A nanobody against thioredoxin, change by change

A loop phenylalanine, flanked by a glycine and a nearby proline, sat in the middle of the site studied here. It belonged to the target, thioredoxin from Mycoplasmatota, and the binder was a nanobody of 119 residues. None of these nanobodies was made or assayed; every structure and binding effect was a prediction.

Target sequence: MLKELNKEQVLQEIQTGKPKLLVFYAQWCGPCRMYKSSLEEIASKDGLDVLRVDIDAHKEFAGEAGVQSIPFSQVYNNGKLVKQFTGFKPYEVLKQDVQEILK

Starting nanobody sequence: QVQLVESGGGMVQPGGSLRLSCAASGFTDSDYTMSWVRRAPGKGPEWVSYIQNIKDRISYADSVKGRFTISRDNAKNTLYLQMNSLKPEDTALYYCARIPVSPGDMHYWGQGTQVTVSS

Structure prediction before any mutation:
């Protein structure tokens, strides 16, 4: 399931040490809407915890995270940022790009 | 100035074929990801196909697998979509898009080319 979170909730999720995919988005963003389908698929099929942050509701957090364009994705494992990327990815490409944390 | 210009749309009967082209200009890097996206009347955008330059990774939406083929001509900086066995549900405005590969890059879109499949 995709979780809509604020900064504090995101930090709590990251501190579990479990793999997380953190995605910054906005409701006006067309590519973000297409990406949501990929996110739903990887969450349901591969069990990846997906955390979503609306940049219009959480401007300070987005700035701290270095968000320059959306959608913007950060991959956390063991409480640490291990990878980040920008732009829409279809499910098959997204799965390949984060495959190492899906074990 | 980054520009994406689609062409090759038209009217075709069910079972027919069309080849869409997307001429890209204004890009200064050689690492790119391109996609075809379609928008049927009254519907939101639907991802159709995706090609990533590195490792030639290609992916298709389930609804078009086996019927559509994405390709590139790097010398002409042109993206193609070969559409075979077209169906009425393929009727849409087809856009090509450049997907950002680096932080700070933006998604770029063309104005689209219309494909109409009807008997």
């Amino acid at each position: 399931m995709l979780k809509e979170l604020n900064k504090e909730q995101v930090l709590q999720e990251i501190q579990t040490g479990k793999p997380k995919l953190l995605v910054f988005y906005a409701q006006w963003c067309g590519p973000c809407r297409m990406y949501k389908s990929s996110l739903e698929e990887i969450a349901s099929k591969d069990g990846l915890d997906v955390l979503r942050v609306d940049i219009d509701a959480h401007k300070e957090f987005a700035g701290e995270a270095g968000v320059q364009s959306i959608p913007f994705s950060q991959v956390y494992n063991n409480g640490k940022l291990v990878k980040q990327f920008t732009g829409f990815k279809p499910y098959e490409v997204l799965k390949q790009d984060v495959q190492e944390i899906l074990k | 100035q980054v520009q994406l210009v689609e062409s090759g749309g038209g009217m075709v009967q069910p079972g027919g074929s069309l080849r869409l082209s997307c001429a890209a200009s204004g890009f200064t890097d050689s690492d790119y990801t391109m996609s075809w996206v379609r928008r049927a009347p009254g519907k939101g955008p639907e991802w159709v196909s995706y090609i990533q330059n590195i490792k030639d990774r290609i992916s298709y939406a389930d609804s078009v697998k086996g019927r559509f083929t994405i390709s590139r001509d790097n010398a002409k900086n042109t993206l193609y979509l070969q559409m075979n066995s077209l169906k009425p549900e393929d009727t849409a405005l087809y856009y090509c898009a450049r997907i950002p590969v680096s932080p700070g890059d933006m998604h770029y879109w063309g104005q689209g080319t219309q494909v109409t499949v009807s008997s």

Numbering ran sequentially along each chain, without an antibody scheme. In the starting model, the binder's W47 and Y50 rested against target F88 and P90, while binder R57 reached target Q96 and D97 on a helix. The binder's CDR3 lay along target T86 to F88, and its framework residues V37, P45 and W109 covered target P31 and M34. Each step below changed the nanobody and compared the variant with the parent sequence, meaning the best design up to that point.

1. With Y to W at position 50 and I to L at position 99, predicted binding went down sharply. In the parent sequence, Y50 in CDR2 had lain against target F88, P90 and V93, and I99 in CDR3 against target G87 and F88. The variant could not be placed reliably on the target. A larger ring or a differently branched chain may have fitted this patch poorly, but the effects could not be separated.

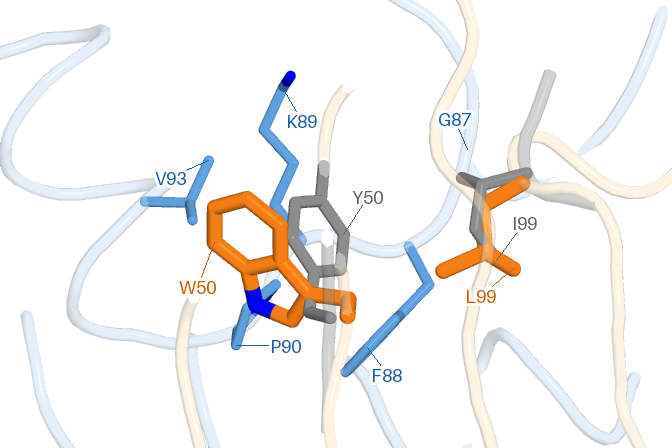
Y to W at position 50 and I to L at position 99, overlaid on the parent pose, with old side chains in gray, new ones in orange and target G87, F88, K89, P90 and V93 in blue. Only one of the repeated predictions is pictured each time, with dashes for its possible hydrogen bonds; some don't hold up in repeat predictions, and the text doesn't count them.

2. Applied to the parent sequence, Y to F at position 50 and I to V at position 99 strongly disfavored modelled binding. These changes removed just a hydroxyl and a methylene from the residues beside target F88, yet no dependable complex emerged. Substitutions that look conservative can matter where surfaces fit closely.

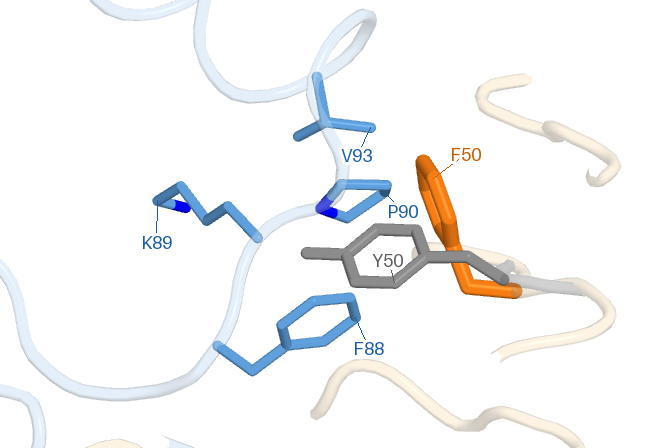
Y to F at position 50, overlaid on the parent pose near target F88, K89, P90 and V93.

3. Relative to the parent sequence, G to Y at position 104 made the predicted interaction much weaker. The CDR3 glycine had only grazed target Q68 and S69, and the variant's placement was uncertain. The loop may have been unable to accommodate a rigid aromatic ring there.

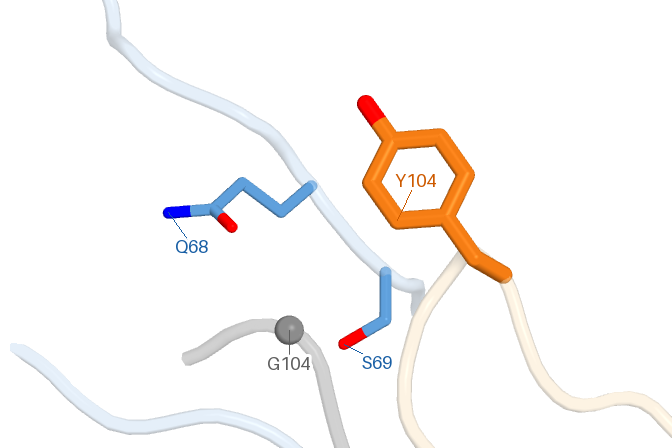
G to Y at position 104, overlaid on the parent pose near target Q68 and S69.

4. S to D at position 59 with G to T at position 104 was predicted to reduce affinity greatly. Binder S59, in CDR2, had sat at the edge of target E92 and V93, so an aspartate might have been repelled by the glutamate. With no trustworthy model of the complex, the threonine remained an equally possible cause.

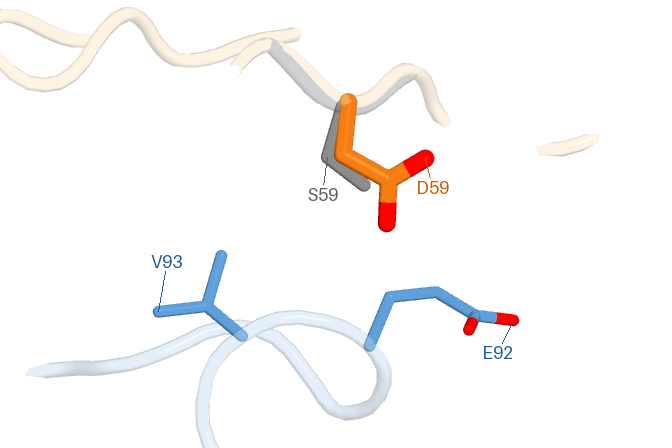
S to D at position 59, overlaid on the parent pose near target E92 and V93.

5. The variant with Q to E at position 52 behaved as an improved binder in the predictions and became the parent sequence. The CDR2 glutamine had brushed target V93, whereas the glutamate lay near the like charge of target D97, normally a liability. Binder S59 gained contact with target P90. Meanwhile, binder P45 parted from target M34, binder P100 from target G87, and binder D105 lost its backbone hydrogen bond to target S69. These contacts did not readily explain the gain.

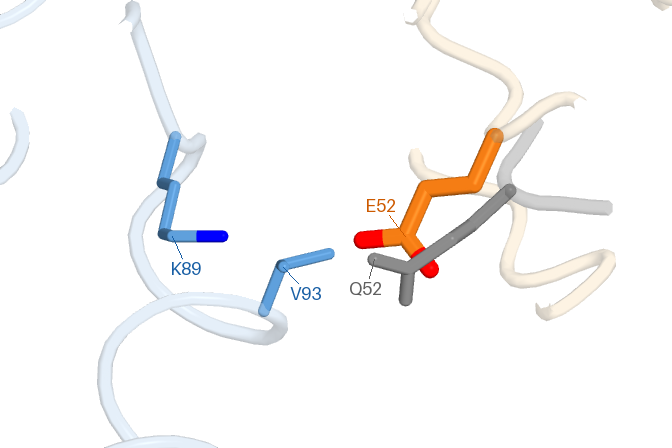
Q to E at position 52, with target K89 and V93.

6. With Y to R at position 50, computed binding fell steeply. The tyrosine had covered target F88, P90 and V93, and the arginine variant found no convincing placement. Because this change came alone, it implicated position 50 directly: a flexible, charged chain was probably a poor substitute for a ring on that nonpolar surface.

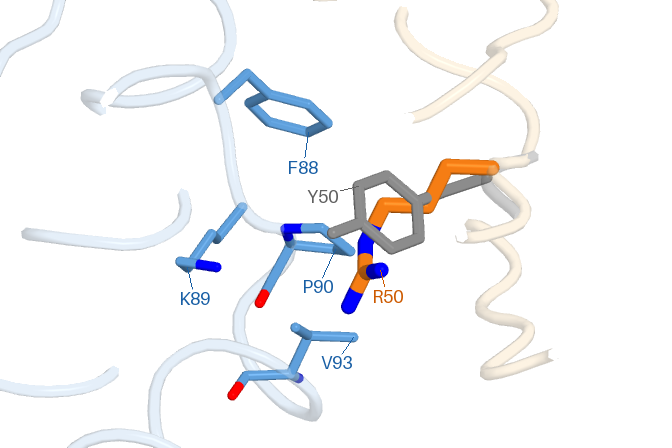
Y to R at position 50, overlaid on the parent pose near target F88, K89, P90 and V93.

7. Together, K to G at position 55 and R to L at position 57 heavily disfavored predicted binding. Although close to the positive target K89, binder R57 had leaned on target V93, hydrogen-bonded to target Q96 and formed a salt bridge with target D97, which binder K55 also skimmed. The new contacts were uncertain, but removing both positive charges from CDR2 plausibly left that aspartate without a partner.

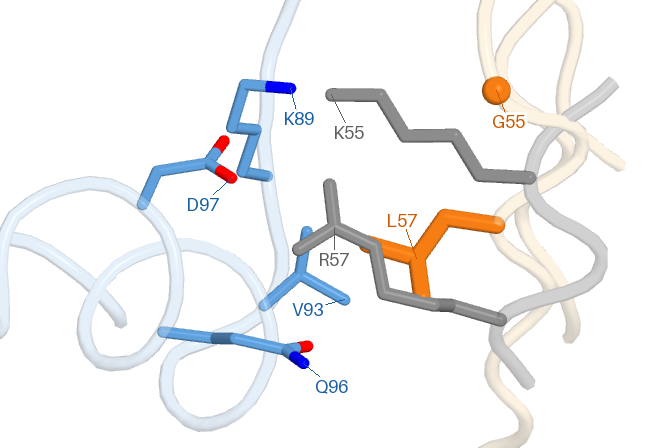
R to L at position 57 and K to G at position 55, with target K89, V93, Q96 and D97.

8. G to R at position 104 made the modelled interaction weaker than that of the parent sequence. Glycine had lightly touched target Q68 and S69, while arginine only grazed the glutamine. The long, charged side chain apparently gained nothing to offset the cost of accommodating it.

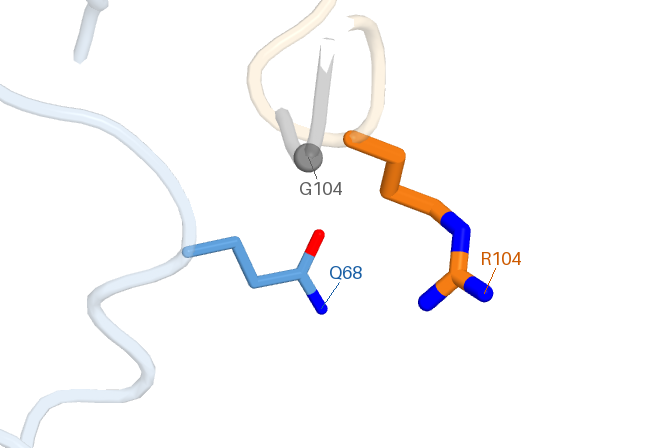
G to R at position 104, with target Q68.

9. V to D at position 101 with M to R at position 106 was predicted to enhance affinity, and both were carried forward. Binder V101 had brushed target T86, but neither new residue, nor the old methionine, held a steady contact. Elsewhere, binder P45 returned to target M34, and binder P100 settled against target T86 and G87. The pair may have helped indirectly by shaping CDR3, though neither change could be credited alone.

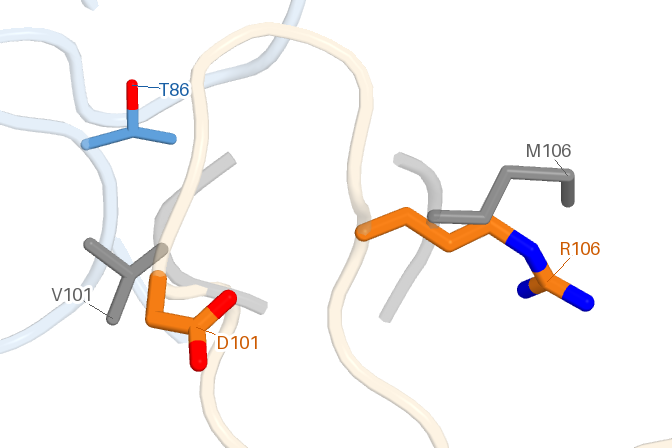
V to D at position 101 and M to R at position 106, with target T86.

10. The variant with Y to N at position 50 was modelled as a severely compromised binder. No reliable arrangement replaced the tyrosine's contacts with target F88, P90 and V93. Asparagine is small and polar, and probably could not cover that surface as tyrosine had.

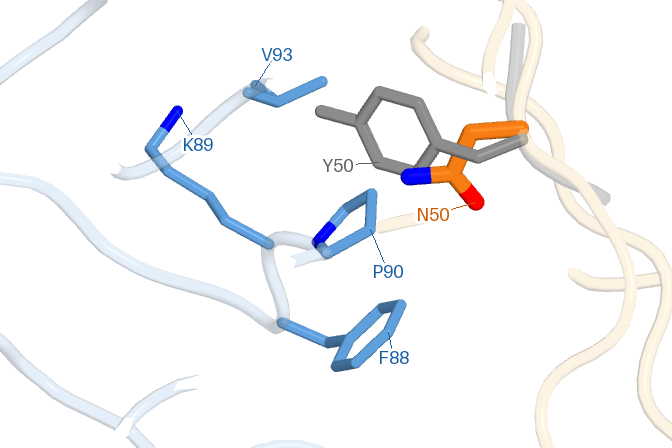
Y to N at position 50, overlaid on the parent pose near target F88, K89, P90 and V93.

11. With S to T at position 102 and G to I at position 104, predicted binding stayed about level, and the parent sequence was kept. Binder residue 102 still skimmed target T86, though no longer target S69, and residue 104 remained marginal to target Q68. Binder Y50 added contact with target K89. That isoleucine was tolerated here argued against a strict need for glycine.

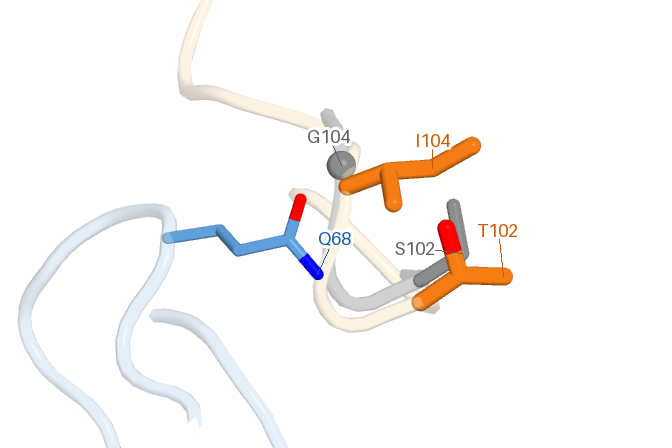
S to T at position 102 and G to I at position 104, with target Q68.

12. Applied to the parent sequence, R to T at position 57 and S to N at position 59 strongly disfavored computed binding. The arginine had bonded to target Q96 and D97, while the serine had only skirted target P90, E92 and V93. The variant's position was unresolved. Short, neutral threonine could not form the salt bridge, a plausible cause, although the asparagine may have contributed.

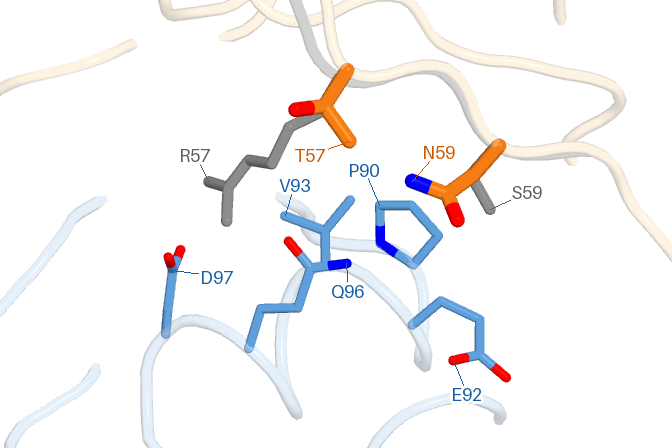
R to T at position 57 and S to N at position 59, overlaid on the parent pose near target P90, E92, V93, Q96 and D97.

13. R to Y at position 57 with P to N at position 103 made the predicted interaction far weaker. Besides the arginine's links to target Q96 and D97, the parent sequence had a backbone hydrogen bond between binder P103 and target S69. No credible complex resulted, perhaps because CDR2 lost a charge, CDR3 lost a proline's stiffness, or both.

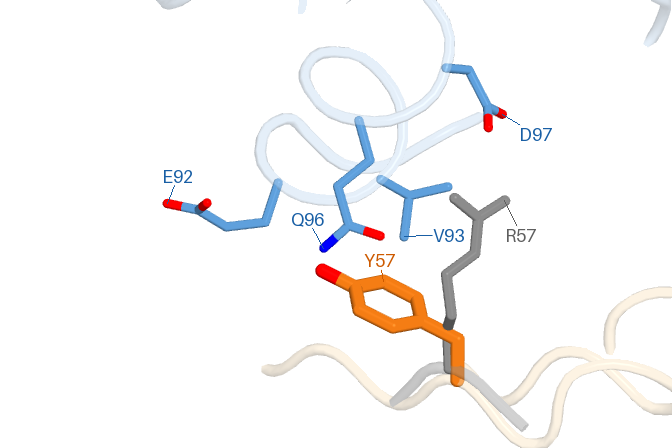
R to Y at position 57, overlaid on the parent pose near target E92, V93, Q96 and D97.

14. P to A at position 100 with S to A at position 102 was predicted to roughly preserve affinity, and neither was kept. The proline's close contact with target T86 and G87 became glancing, while residue 102 stayed peripheral. Binder S59 gained a hydrogen bond to target E92. Binder E52 no longer lay close to target D97, but binder D62 approached the likewise negative target E41. These shifts may have balanced out.

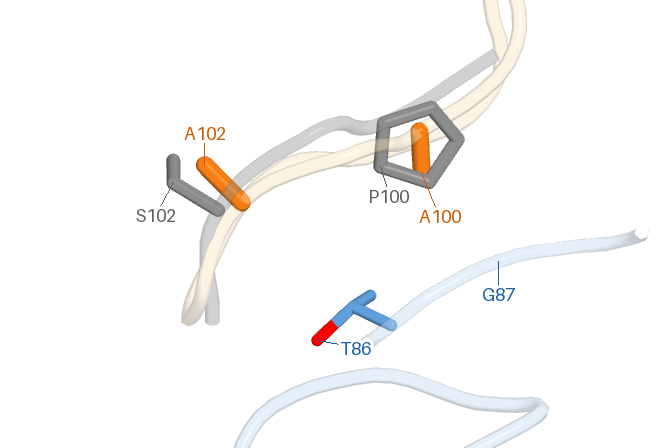
P to A at position 100 and S to A at position 102, with target T86 and G87.

15. The variant with R to Y at position 57 and I to F at position 99 behaved as a much poorer binder in the calculations. The arginine serving target Q96 and D97 was gone again, and a ring replaced an isoleucine that by then only brushed target G87 and F88. Without a dependable structure, lost charge and crowding both remained possible explanations.

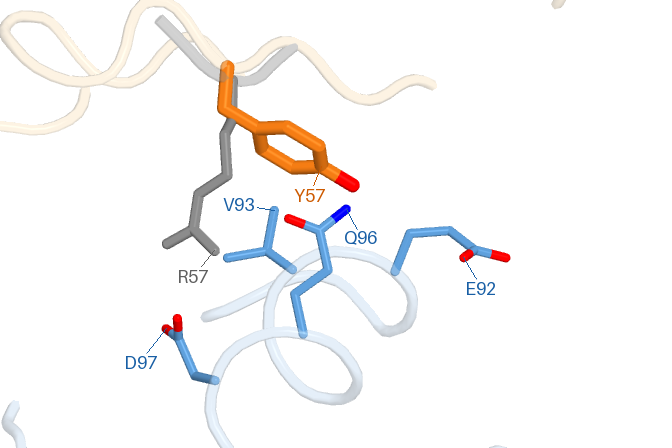
R to Y at position 57, overlaid on the parent pose near target E92, V93, Q96 and D97.

16. With R to T at position 57 and S to H at position 102, expected binding dropped a long way. The variant could not be positioned with confidence. The serine had been marginal to target S69 and T86, so suspicion fell more on losing the arginine's bonds to target Q96 and D97, without clearing the histidine.

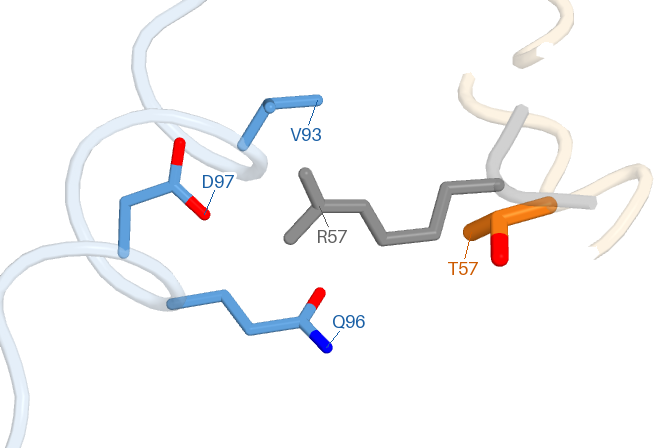
R to T at position 57, with target V93, Q96 and D97.

17. Applied to the parent sequence, D to F at position 29 and G to N at position 104 strongly favored predicted binding, and both were carried forward. Binder residue 29, in CDR1, had no lasting target contact before or after, and the asparagine grazed target Q68 much as glycine had. The contacts did not explain this large gain. An effect on loop conformation was conceivable, from either change or both.

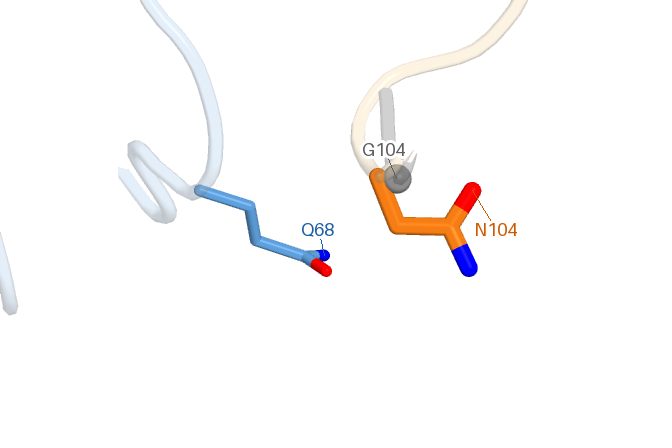
G to N at position 104, with target Q68.

18. Relative to the new parent sequence, R to N at position 57 and N to H at position 104 made the computed interaction much weaker. Binder R57 had still held target Q96 and D97, while binder N104 had hardly reached target Q68. The variant's contacts could not be established. Asparagine can form hydrogen bonds but lacks arginine's reach and charge, which may have mattered alongside the histidine.

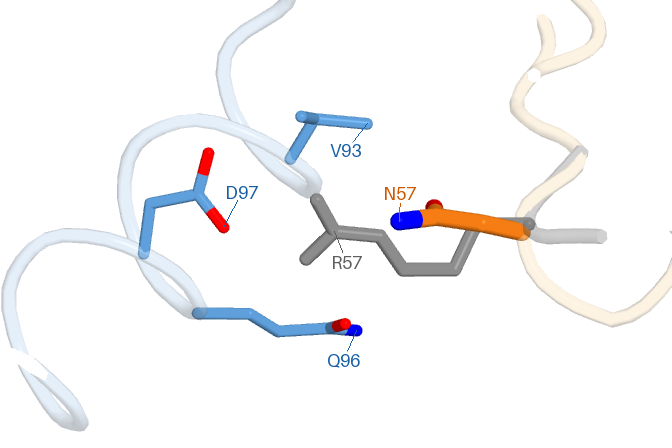
R to N at position 57, overlaid on the parent pose near target V93, Q96 and D97.

19. N to Q at position 104 with H to Q at position 107 was predicted to reduce affinity, and neither was kept. Binder Q104 now lay against target Q68 and hydrogen-bonded to it. Binder Q107 retained contact with target P31, but lost the histidine's contact with target G87 and its hydrogen bond to the backbone of target F88. The loss at the center of the site may have outweighed the gain at its rim.

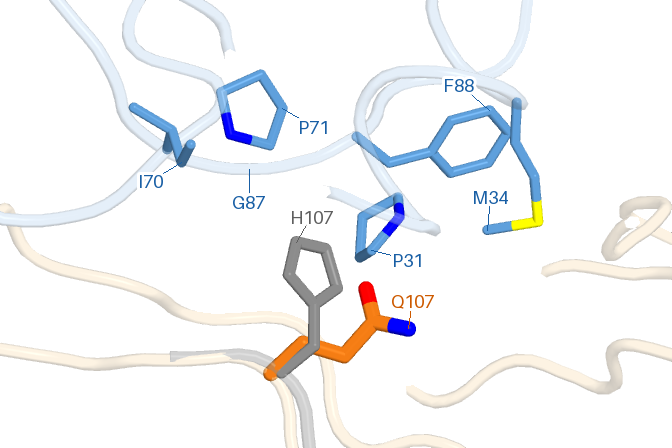
H to Q at position 107, with target P31, M34, I70, P71, G87 and F88.

The best design overall came from step 17 and was predicted to bind far better than the start, with a confidently modelled interface. It carried D to F at position 29, Q to E at position 52, V to D at position 101, G to N at position 104 and M to R at position 106.

Final nanobody sequence: QVQLVESGGGMVQPGGSLRLSCAASGFTFSDYTMSWVRRAPGKGPEWVSYIENIKDRISYADSVKGRFTISRDNAKNTLYLQMNSLKPEDTALYYCARIPDSPNDRHYWGQGTQVTVSS

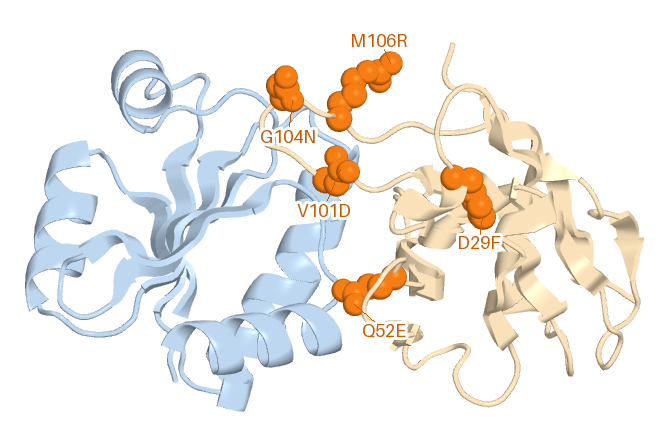
The final complex, with the target in pale blue, the binder in pale orange and the side chains that differ from the start as orange spheres.

The predictions favored a binder that covered target F88, P90 and V93 with tyrosine at position 50, supported by its own W47. They also favored a long, positive arginine at position 57 for target Q96 and D97: every variant lacking it fared far worse, although each carried a second change. In the final model, binder K55 formed another salt bridge to that aspartate. Histidine at position 107 appeared to suit target P31, G87 and the F88 backbone. Binder V37, P45 and W109 supplied nonpolar cover around target P31 and M34, though these framework residues, like binder W47, were never varied.

The predicted gains came from binder positions at or beyond the rim, where contacts were a poor guide. Position 104 was selective, accepting asparagine or isoleucine in paired changes but disfavoring tyrosine or arginine alone. Above all, the predictions argued against replacing the binder's Y50 or R57, and for caution with its I99 and H107, which were changed only in pairs that fared worse.